Mutating a Minibinder Against an M23 Family Metallopeptidase

A tyrosine stands in a loop at one side of our site, offering a ring to pack against and a hydroxyl for hydrogen bonding. It belongs to an M23 family metallopeptidase from Pseudonocardiaceae, possibly shown here as a single domain, and our starting point was an 84-residue minibinder. Every structure and binding outcome that follows was predicted by computation, and none was measured in an assay.

Target sequence: MSWPLSPVPVVTKYFDAPETPYGAGHRGVDLAAVPGQEVLAADAGVVVFVGPVAGRTVMSVDHDGGLRTTYEPIAPKVAVGEQVYRGQVLGTVLAGHPGCPVAACLHWGVRRGDEYVDPLALTGEVGEYRLKAWGGGG

Starting binder: QNYSKLKYTPEQMRKLYEMFVEMYKNIEMTDEQRREFKRLLRKAKPGGKYSSEGLEDLLDFVADNFPDLFDYIVDFLPDNKFSF

Predicted structure:
Amino acid sequence: MSWPLSPVPVVTKYFDAPETPYGAGHRGVDLAAVPGQEVLAADAGVVVFVGPVAGRTVMSVDHDGGLRTTYEPIAPKVAVGEQVYRGQVLGTVLAGHPGCPVAACLHWGVRRGDEYVDPLALTGEVGEYRLKAWGGGG
Amino acid sequence: QNYSKLKYTPEQMRKLYEMFVEMYKNIEMTDEQRREFKRLLRKAKPGGKYSSEGLEDLLDFVADNFPDLFDYIVDFLPDNKFSF
Repeated sequence: MSWPLSPVPVVTKYFDAPETPYGAGHRGVDLAAVPGQEVLAADAGVVVFVGPVAGRTVMSVDHDGGLRTTYEPIAPKVAVGEQVYRGQVLGTVLAGHPGCPVAACLHWGVRRGDEYVDPLALTGEVGEYRLKAWGGGG
Repeated sequence: QNYSKLKYTPEQMRKLYEMFVEMYKNIEMTDEQRREFKRLLRKAKPGGKYSSEGLEDLLDFVADNFPDLFDYIVDFLPDNKFSF
């Protein structure tokens, strides 16, 4: 998968796997952005959901291998049922993601089947993110 | 005010209600949160006059009080073919 923002964004909140299906955690990552910044499809797929949930507009895309990506908050430019290619503009970032320390953040979630996975494990070449996690460097 | 609400079949309303019942059983919450969650579950009960309003209130309540579950709710909807 590719990053949903360009250039490669600063991570403002990391993935934190919940221990139980309803447990506390963070089921994706938050990425530093500006309002109106283009949101890019992380991979080729089909748009399966677009719309407001509790007043926040979200978009979800289904990919091969049982993967789903979710993007919030987004002003959509594509519709449910639309096929998208990797790096295609899905819409633009909206302000207002809870806990965002900058002008806007994009929440980016990845689910494999019924399990949430760390999106950063899927963006890197061999081990760049994992090496940084061991070394603690940004 | 009504332009962004989910469209439900009766079966979809029951499924969404059941998801919230399971959340109520399994989420750790304060006594105040538990009382409000229970009140909203009664409002959202399938077949009731205000059941769709109650489901929207439950979406808002859970998103506000248990923000880590937002992605779970968001994925439940397309998994069960909800749409606008």

That tyrosine is the target's Tyr22, and the binder's first and fourth helices both leaned on it. The fourth helix also crossed a hydrophobic patch around the target's Phe49, Val53 and Val58, and presented aspartates to its Arg68, His107 and Arg111. All mutations were in the binder, and each design was compared with the parent sequence, meaning the best one so far.

1. Asp75→Asn sharply reduced predicted binding. In the fourth helix, the aspartate had formed salt bridges with the target's Arg68 and Arg111 and a hydrogen bond with its Tyr116. Neutral asparagine still touched Arg111 and Tyr116 but lost those bonds, and the binder's Asp71 also left Tyr116. In this particular sequence, the charge may have steadied the surrounding contacts.

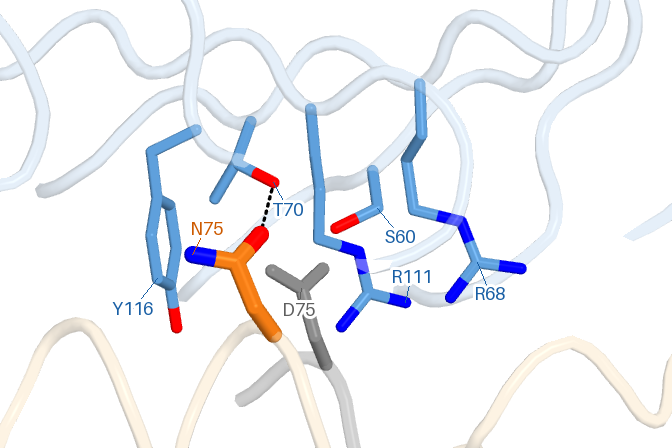
Asp75→Asn near the target's Arg68, Arg111 and Tyr116, with the old side chain in gray, the new one in orange and target residues in blue. Dashes in these pictures mark polar contacts in a single prediction; the text follows the consensus of the predictions, so the two can differ.

2. With Asp71→Ala + Asp79→Ser, predicted affinity fell steeply. Asp71 had hydrogen-bonded to the target's His107 and rested against its Arg27 and Tyr116, while Asp79 paired with its Arg68 and Arg111. The new binder could not be placed reliably. Stripping acids from a helix facing arginines was plausibly costly, though we cannot divide the blame.

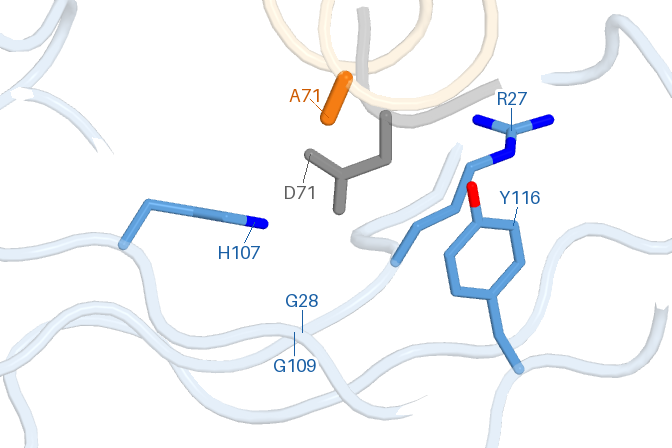
Asp71→Ala, with the target's Arg27, His107 and Tyr116.

3. Glu22→Leu + Leu69→Ile made the modelled interaction much weaker. Both original residues, from the first and fourth helices respectively, had touched the target's Tyr22. No trustworthy binding arrangement emerged, so we have no new contacts to read. Both replacements were hydrophobic, which suggests that greasiness alone was not enough around this ring.

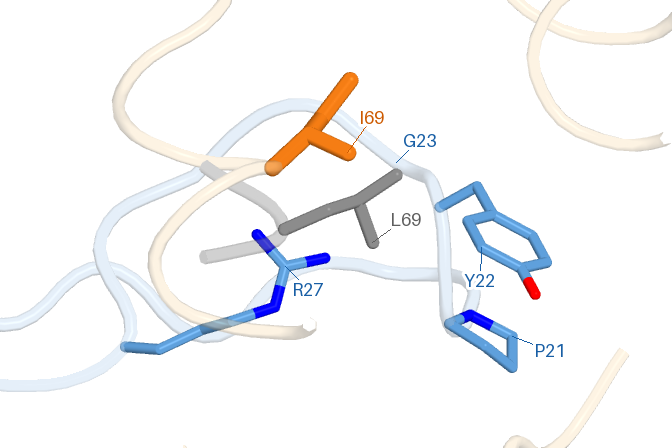
Leu69→Ile, with the target's Pro21, Tyr22 and Arg27.

4. Gln1→Asn + Pro46→Ala improved predicted binding. Both positions lay in loops and had no stable contact with the target before or after, so the contacts do not explain the gain. This became the parent sequence.

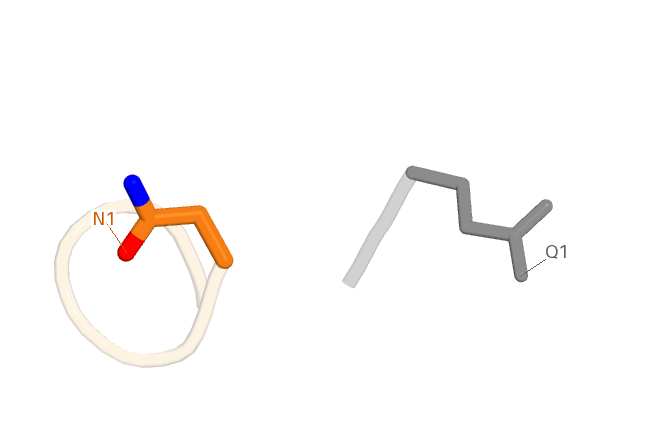
Gln1→Asn, with the old binder laid onto the new pose and no target residue close enough to draw.

5. The modelled interaction got far weaker with Asp75→Gly + Phe84→Leu. Glycine made only backbone hydrogen bonds, to the target's Arg111 and Tyr116, and gave up the salt bridges. The terminal phenylalanine had covered the target's strand from Phe49 to Pro52, where leucine found no lasting hold. Either loss could have mattered, as could glycine's tendency to loosen a helix.

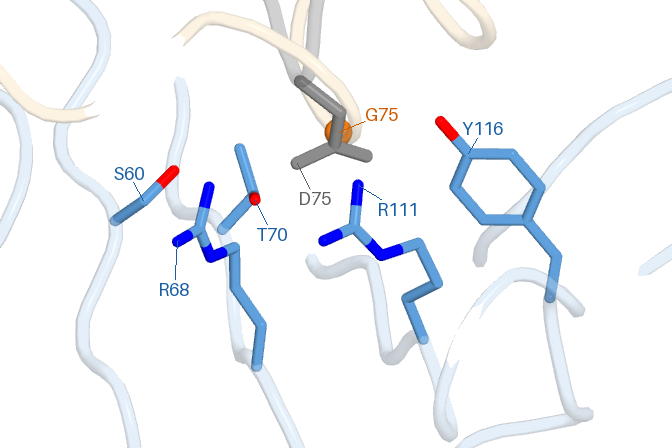
Asp75→Gly, with the target's Arg68, Arg111 and Tyr116.

6. Ala63→Arg + Leu77→Ile brought a large fall in predicted affinity. Ala63, in the third helix, had grazed the target's Ala54 and Arg56, and Leu77 had sat against its Phe49 and Val53. The model gave no dependable placement. Arginine may have been repelled by Arg56, or isoleucine's branch near the backbone may have fitted poorly.

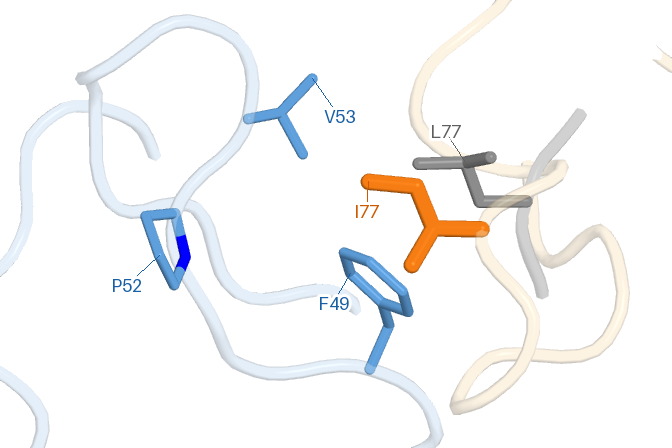
Leu77→Ile laid onto the earlier design's pose, with the target's Phe49, Pro52 and Val53.

7. Predicted binding was greatly reduced by Glu22→Leu + Met23→Gln. Leucine maintained contact with the target's Tyr22, but glutamine only brushed the ring that methionine had packed against. The binder shifted, its Leu69 left Tyr22, and its Asp71 came near the like-charged Glu72 of the target. I suspect the packing around the tyrosine had helped set the binder's position.

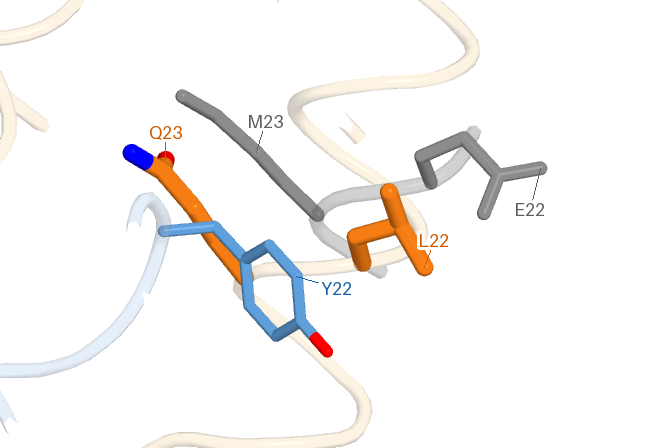
Glu22→Leu + Met23→Gln beside the target's Tyr22.

8. Glu32→Lys left predicted binding essentially unchanged. Neither side chain at this second-helix position engaged the target consistently, which probably explains why reversing the charge mattered so little. We kept the parent sequence.

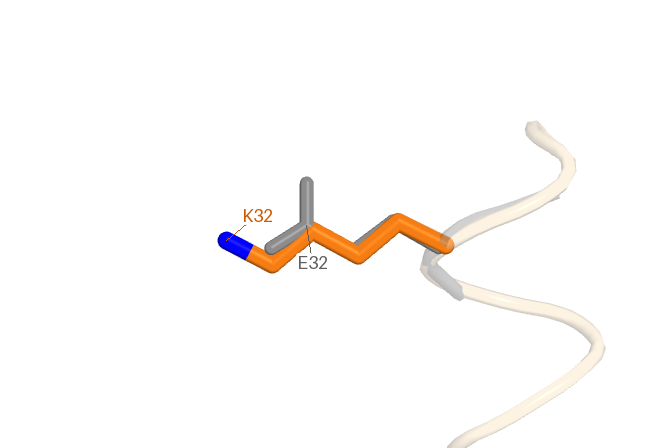
Glu32→Lys, with no target residue close enough to draw.

9. With Asp68→Asn + Asp79→Glu, the modelled interaction weakened considerably. Asp68 had rested on the target's Ala24 and Gly25, hydrogen-bonding to the Gly25 backbone; asparagine bonded to the Gly23 backbone instead. The longer Glu79 kept the target's Arg111, lost its Arg68 and approached its negative Asp114. The binder's Asp75 lost its salt bridge to Arg68 too, so the wider polar network may have suffered.

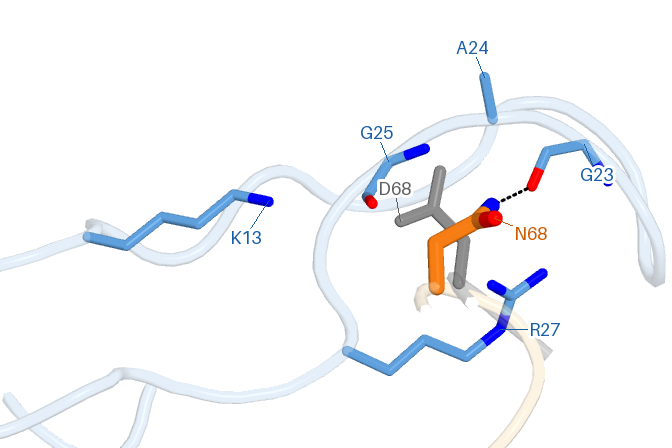
Asp68→Asn, with the target's Gly23, Ala24, Gly25 and Arg27.

10. Ile27→Leu + Leu77→Val lowered predicted affinity by a wide margin. The binder's loop position 27 only skimmed the target's Tyr22 either way. The shorter Val77 reached the target's Phe49 but no longer its Val53, and the binder's Asp71 and Asp75 lost contacts with Tyr116 and Arg68 respectively. Leucine's shape may have suited position 77, although both of its replacements came with a second mutation.

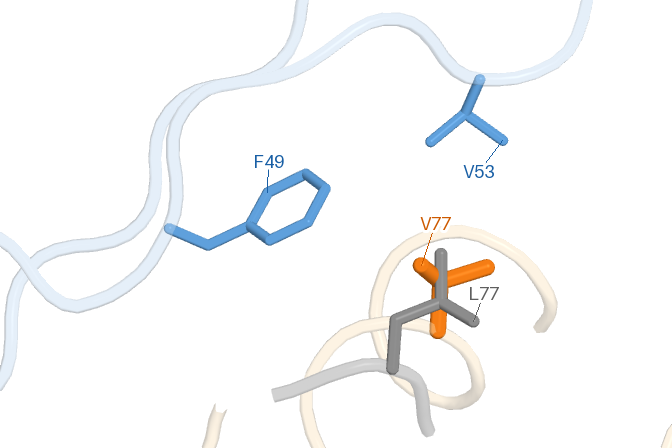
Leu77→Val, with the target's Phe49 and Val53.

11. Predicted affinity rose with Glu22→Asp + Lys81→Gly. Glutamate had simply packed against the target's Tyr22, whereas the shorter aspartate also hydrogen-bonded to it, a bond the binder's Tyr72 gave up. The binder's Ile27 settled against the ring as well. Loop position 81 made no persistent contact in either form. The aspartate is a tempting explanation, but glycine could have helped the loop bend. Both went into the new parent sequence.

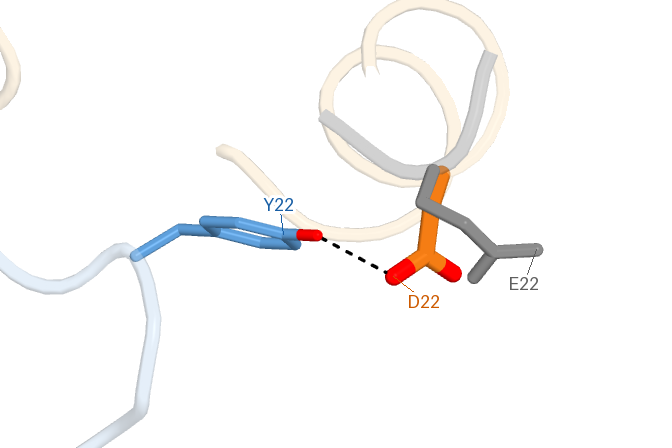
Glu22→Asp beside the target's Tyr22.

12. Leu69→Glu + Asp79→Glu reduced predicted binding. Where leucine had packed against the target's Tyr22, Glu69 only grazed the loop, and the binder's Asp22 hydrogen bond and Ile27 packing disappeared. Glu79 again paired with the target's Arg111 but not its Arg68. A charge may have disturbed the cluster around the tyrosine, though the two effects cannot be separated.

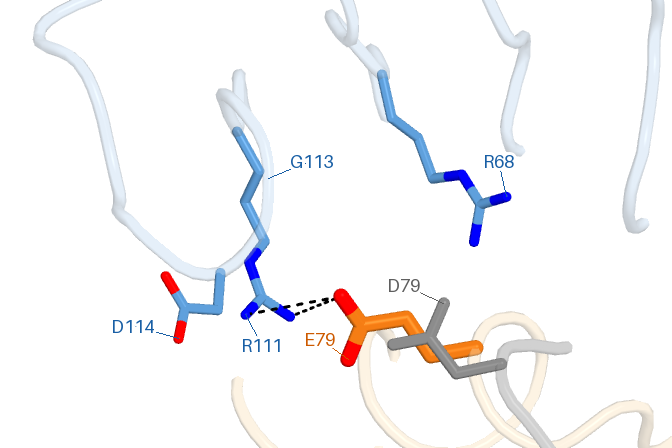
Asp79→Glu, with the target's Arg68, Arg111 and Asp114.

13. Pro78→Ile made the modelled interaction stronger. In the parent sequence, this fourth-helix proline touched only the target's Phe49. Isoleucine reached its Val48 and Arg68 as well, and the binder's Val74 now met Phe49. A branched hydrophobic side chain probably covered the patch better, and replacing proline may also have eased the helix. This became the parent sequence.

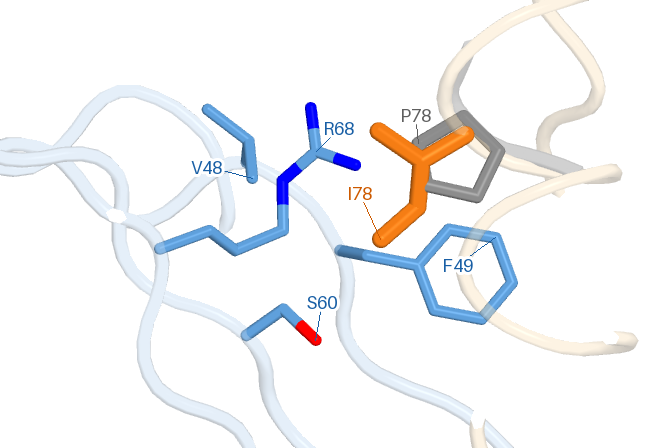
Pro78→Ile, with the target's Val48, Phe49 and Arg68.

14. Asp75→Asn, now on the updated parent sequence, left predicted affinity about level. The salt bridges and the contact with the target's Tyr116 were lost, but asparagine hydrogen-bonded to its Arg68 and still lay against its Arg111. Compare that with the large loss in design 1. Perhaps the intervening mutations had made the interface less dependent on this charge. We retained aspartate.

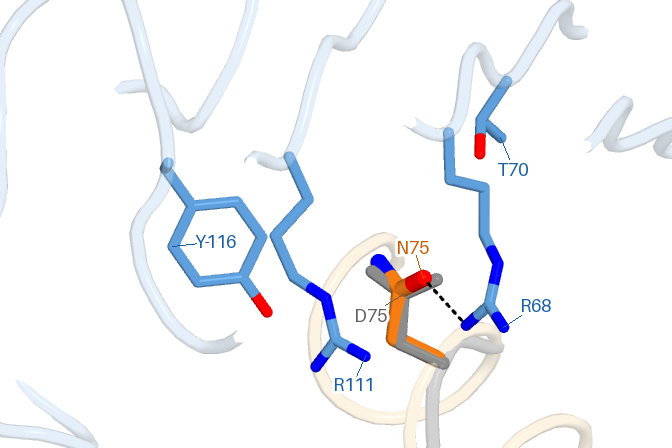
Asp75→Asn, with the target's Arg68, Arg111 and Tyr116.

15. With Asp68→Trp, the modelled interaction held steady. The aspartate, by now salt-bridged to the target's Lys13, gave way to a ring lying on its Gly23 and Ala24, with hydrogen bonds to the Tyr22 and Gly23 backbone. The binder's backbone bond to the target's Arg27 survived. New packing may have offset the lost charge, and the parent sequence stood.

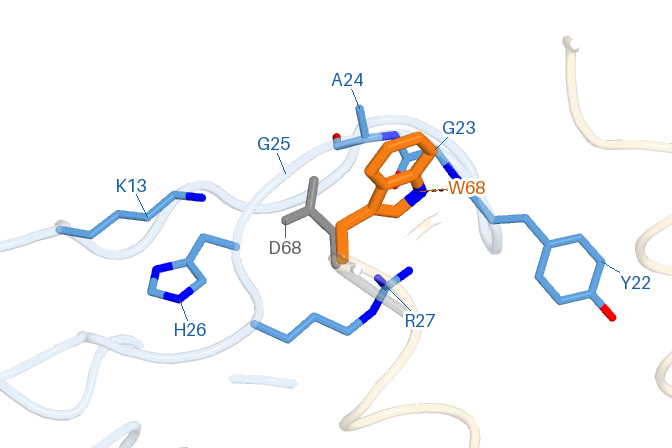
Asp68→Trp, with the target's Lys13, Tyr22, Gly23, Ala24 and Arg27.

16. Met23→Thr weakened the modelled interaction. Threonine still touched the target's Tyr22, but the binder's Asp22 lost its hydrogen bond there and its Ile78 left the target's Val48. Together with design 7, this suggests that methionine's long, nonpolar side chain supported the ring better than a polar one.

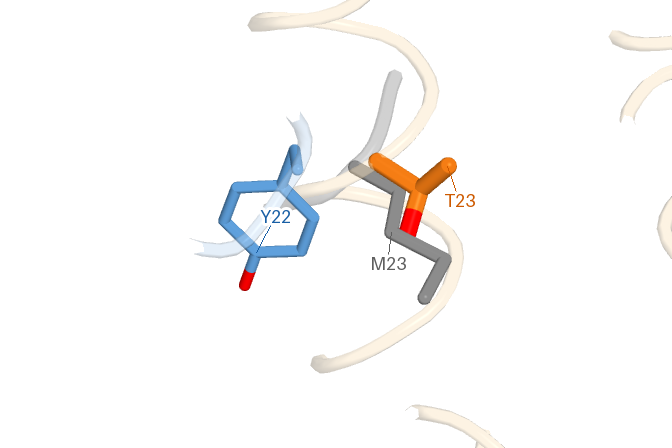
Met23→Thr beside the target's Tyr22.

17. Predicted binding was about the same after Ile78→Val. Valine touched the target's Val48, Phe49 and Arg68 just as isoleucine had, so the extra carbon seemed to add little. Isoleucine stayed in the parent sequence.

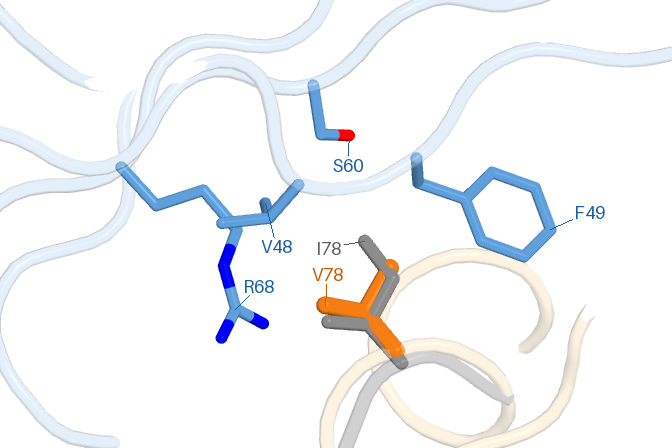
Ile78→Val, with the target's Val48, Phe49 and Arg68.

18. Asp68→Tyr + Asp79→Lys scarcely moved predicted affinity. Tyrosine traded the salt bridge with the target's Lys13 for packing on its Gly23 and Ala24, keeping the backbone bond to its Arg27. Lysine abandoned the target's Arg68 and Arg111 and found no regular partner. Asp79 was apparently dispensable here, unless the tyrosine compensated. Neither mutation was kept.

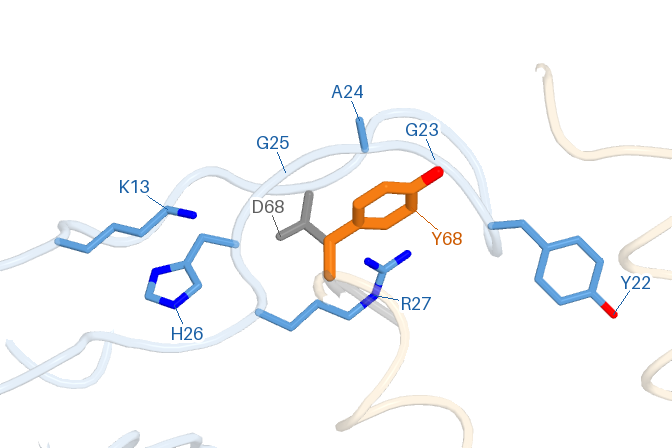
Asp68→Tyr, with the target's Lys13, Gly23, Ala24 and Arg27.

19. Asp68→Glu left predicted binding much as it was. Glutamate lost the contacts with the target's Lys13 and Gly25, retaining only the backbone hydrogen bond to its Arg27. That bond had persisted through every substitution here, so the backbone may have mattered more than the side chain. We kept aspartate.

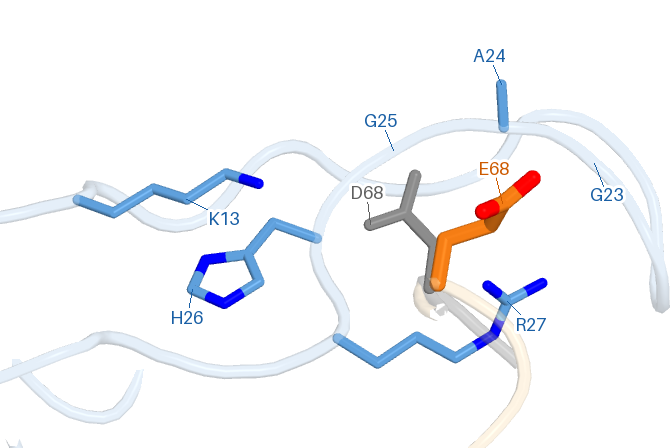
Asp68→Glu, with the target's Lys13, Gly25 and Arg27.

The best overall was design 13, carrying Gln1→Asn + Glu22→Asp + Pro46→Ala + Pro78→Ile + Lys81→Gly. Its predicted binding was greatly improved over the start, and its interface was modelled with confidence.

Final binder: NNYSKLKYTPEQMRKLYEMFVDMYKNIEMTDEQRREFKRLLRKAKAGGKYSSEGLEDLLDFVADNFPDLFDYIVDFLIDNGFSF

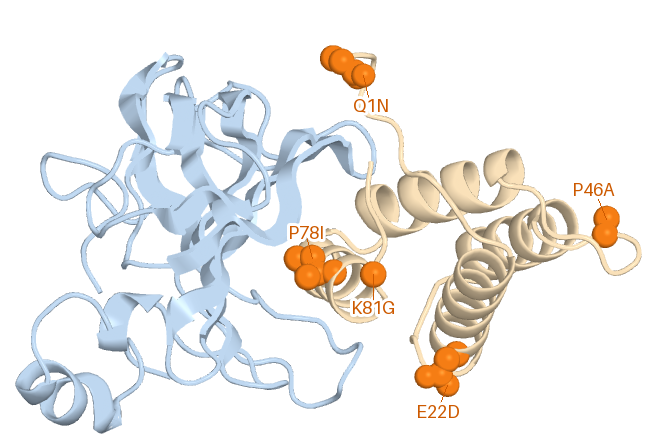
The whole final complex, with the target in pale blue, the binder in pale orange and side chains that differ from the start as orange spheres.

So what did this target want? Around its Tyr22, the predictions favored a close cluster of the binder's Asp22, Met23, Ile27 and Leu69. Methionine had the most direct support, since the others were changed only in pairs. On the target's hydrophobic strands, they favored isoleucine or valine over proline at binder position 78, alongside Leu77 and Phe84. The binder's Phe70, Tyr72 and Val74 also carried the interface but were never varied.

Facing the target's His107, Arg68 and Arg111, the predictions favored keeping the binder's Asp71, Asp75 and Asp79, although the last two could each be replaced in the improved sequence with little change. Binder position 68 accepted acidic or aromatic side chains there. The predictions argued against polar residues at binder position 23 and, less certainly because the mutations were paired, against leucine at 22, glutamate at 79, and replacing Leu69 or Leu77, even with a close chemical relative.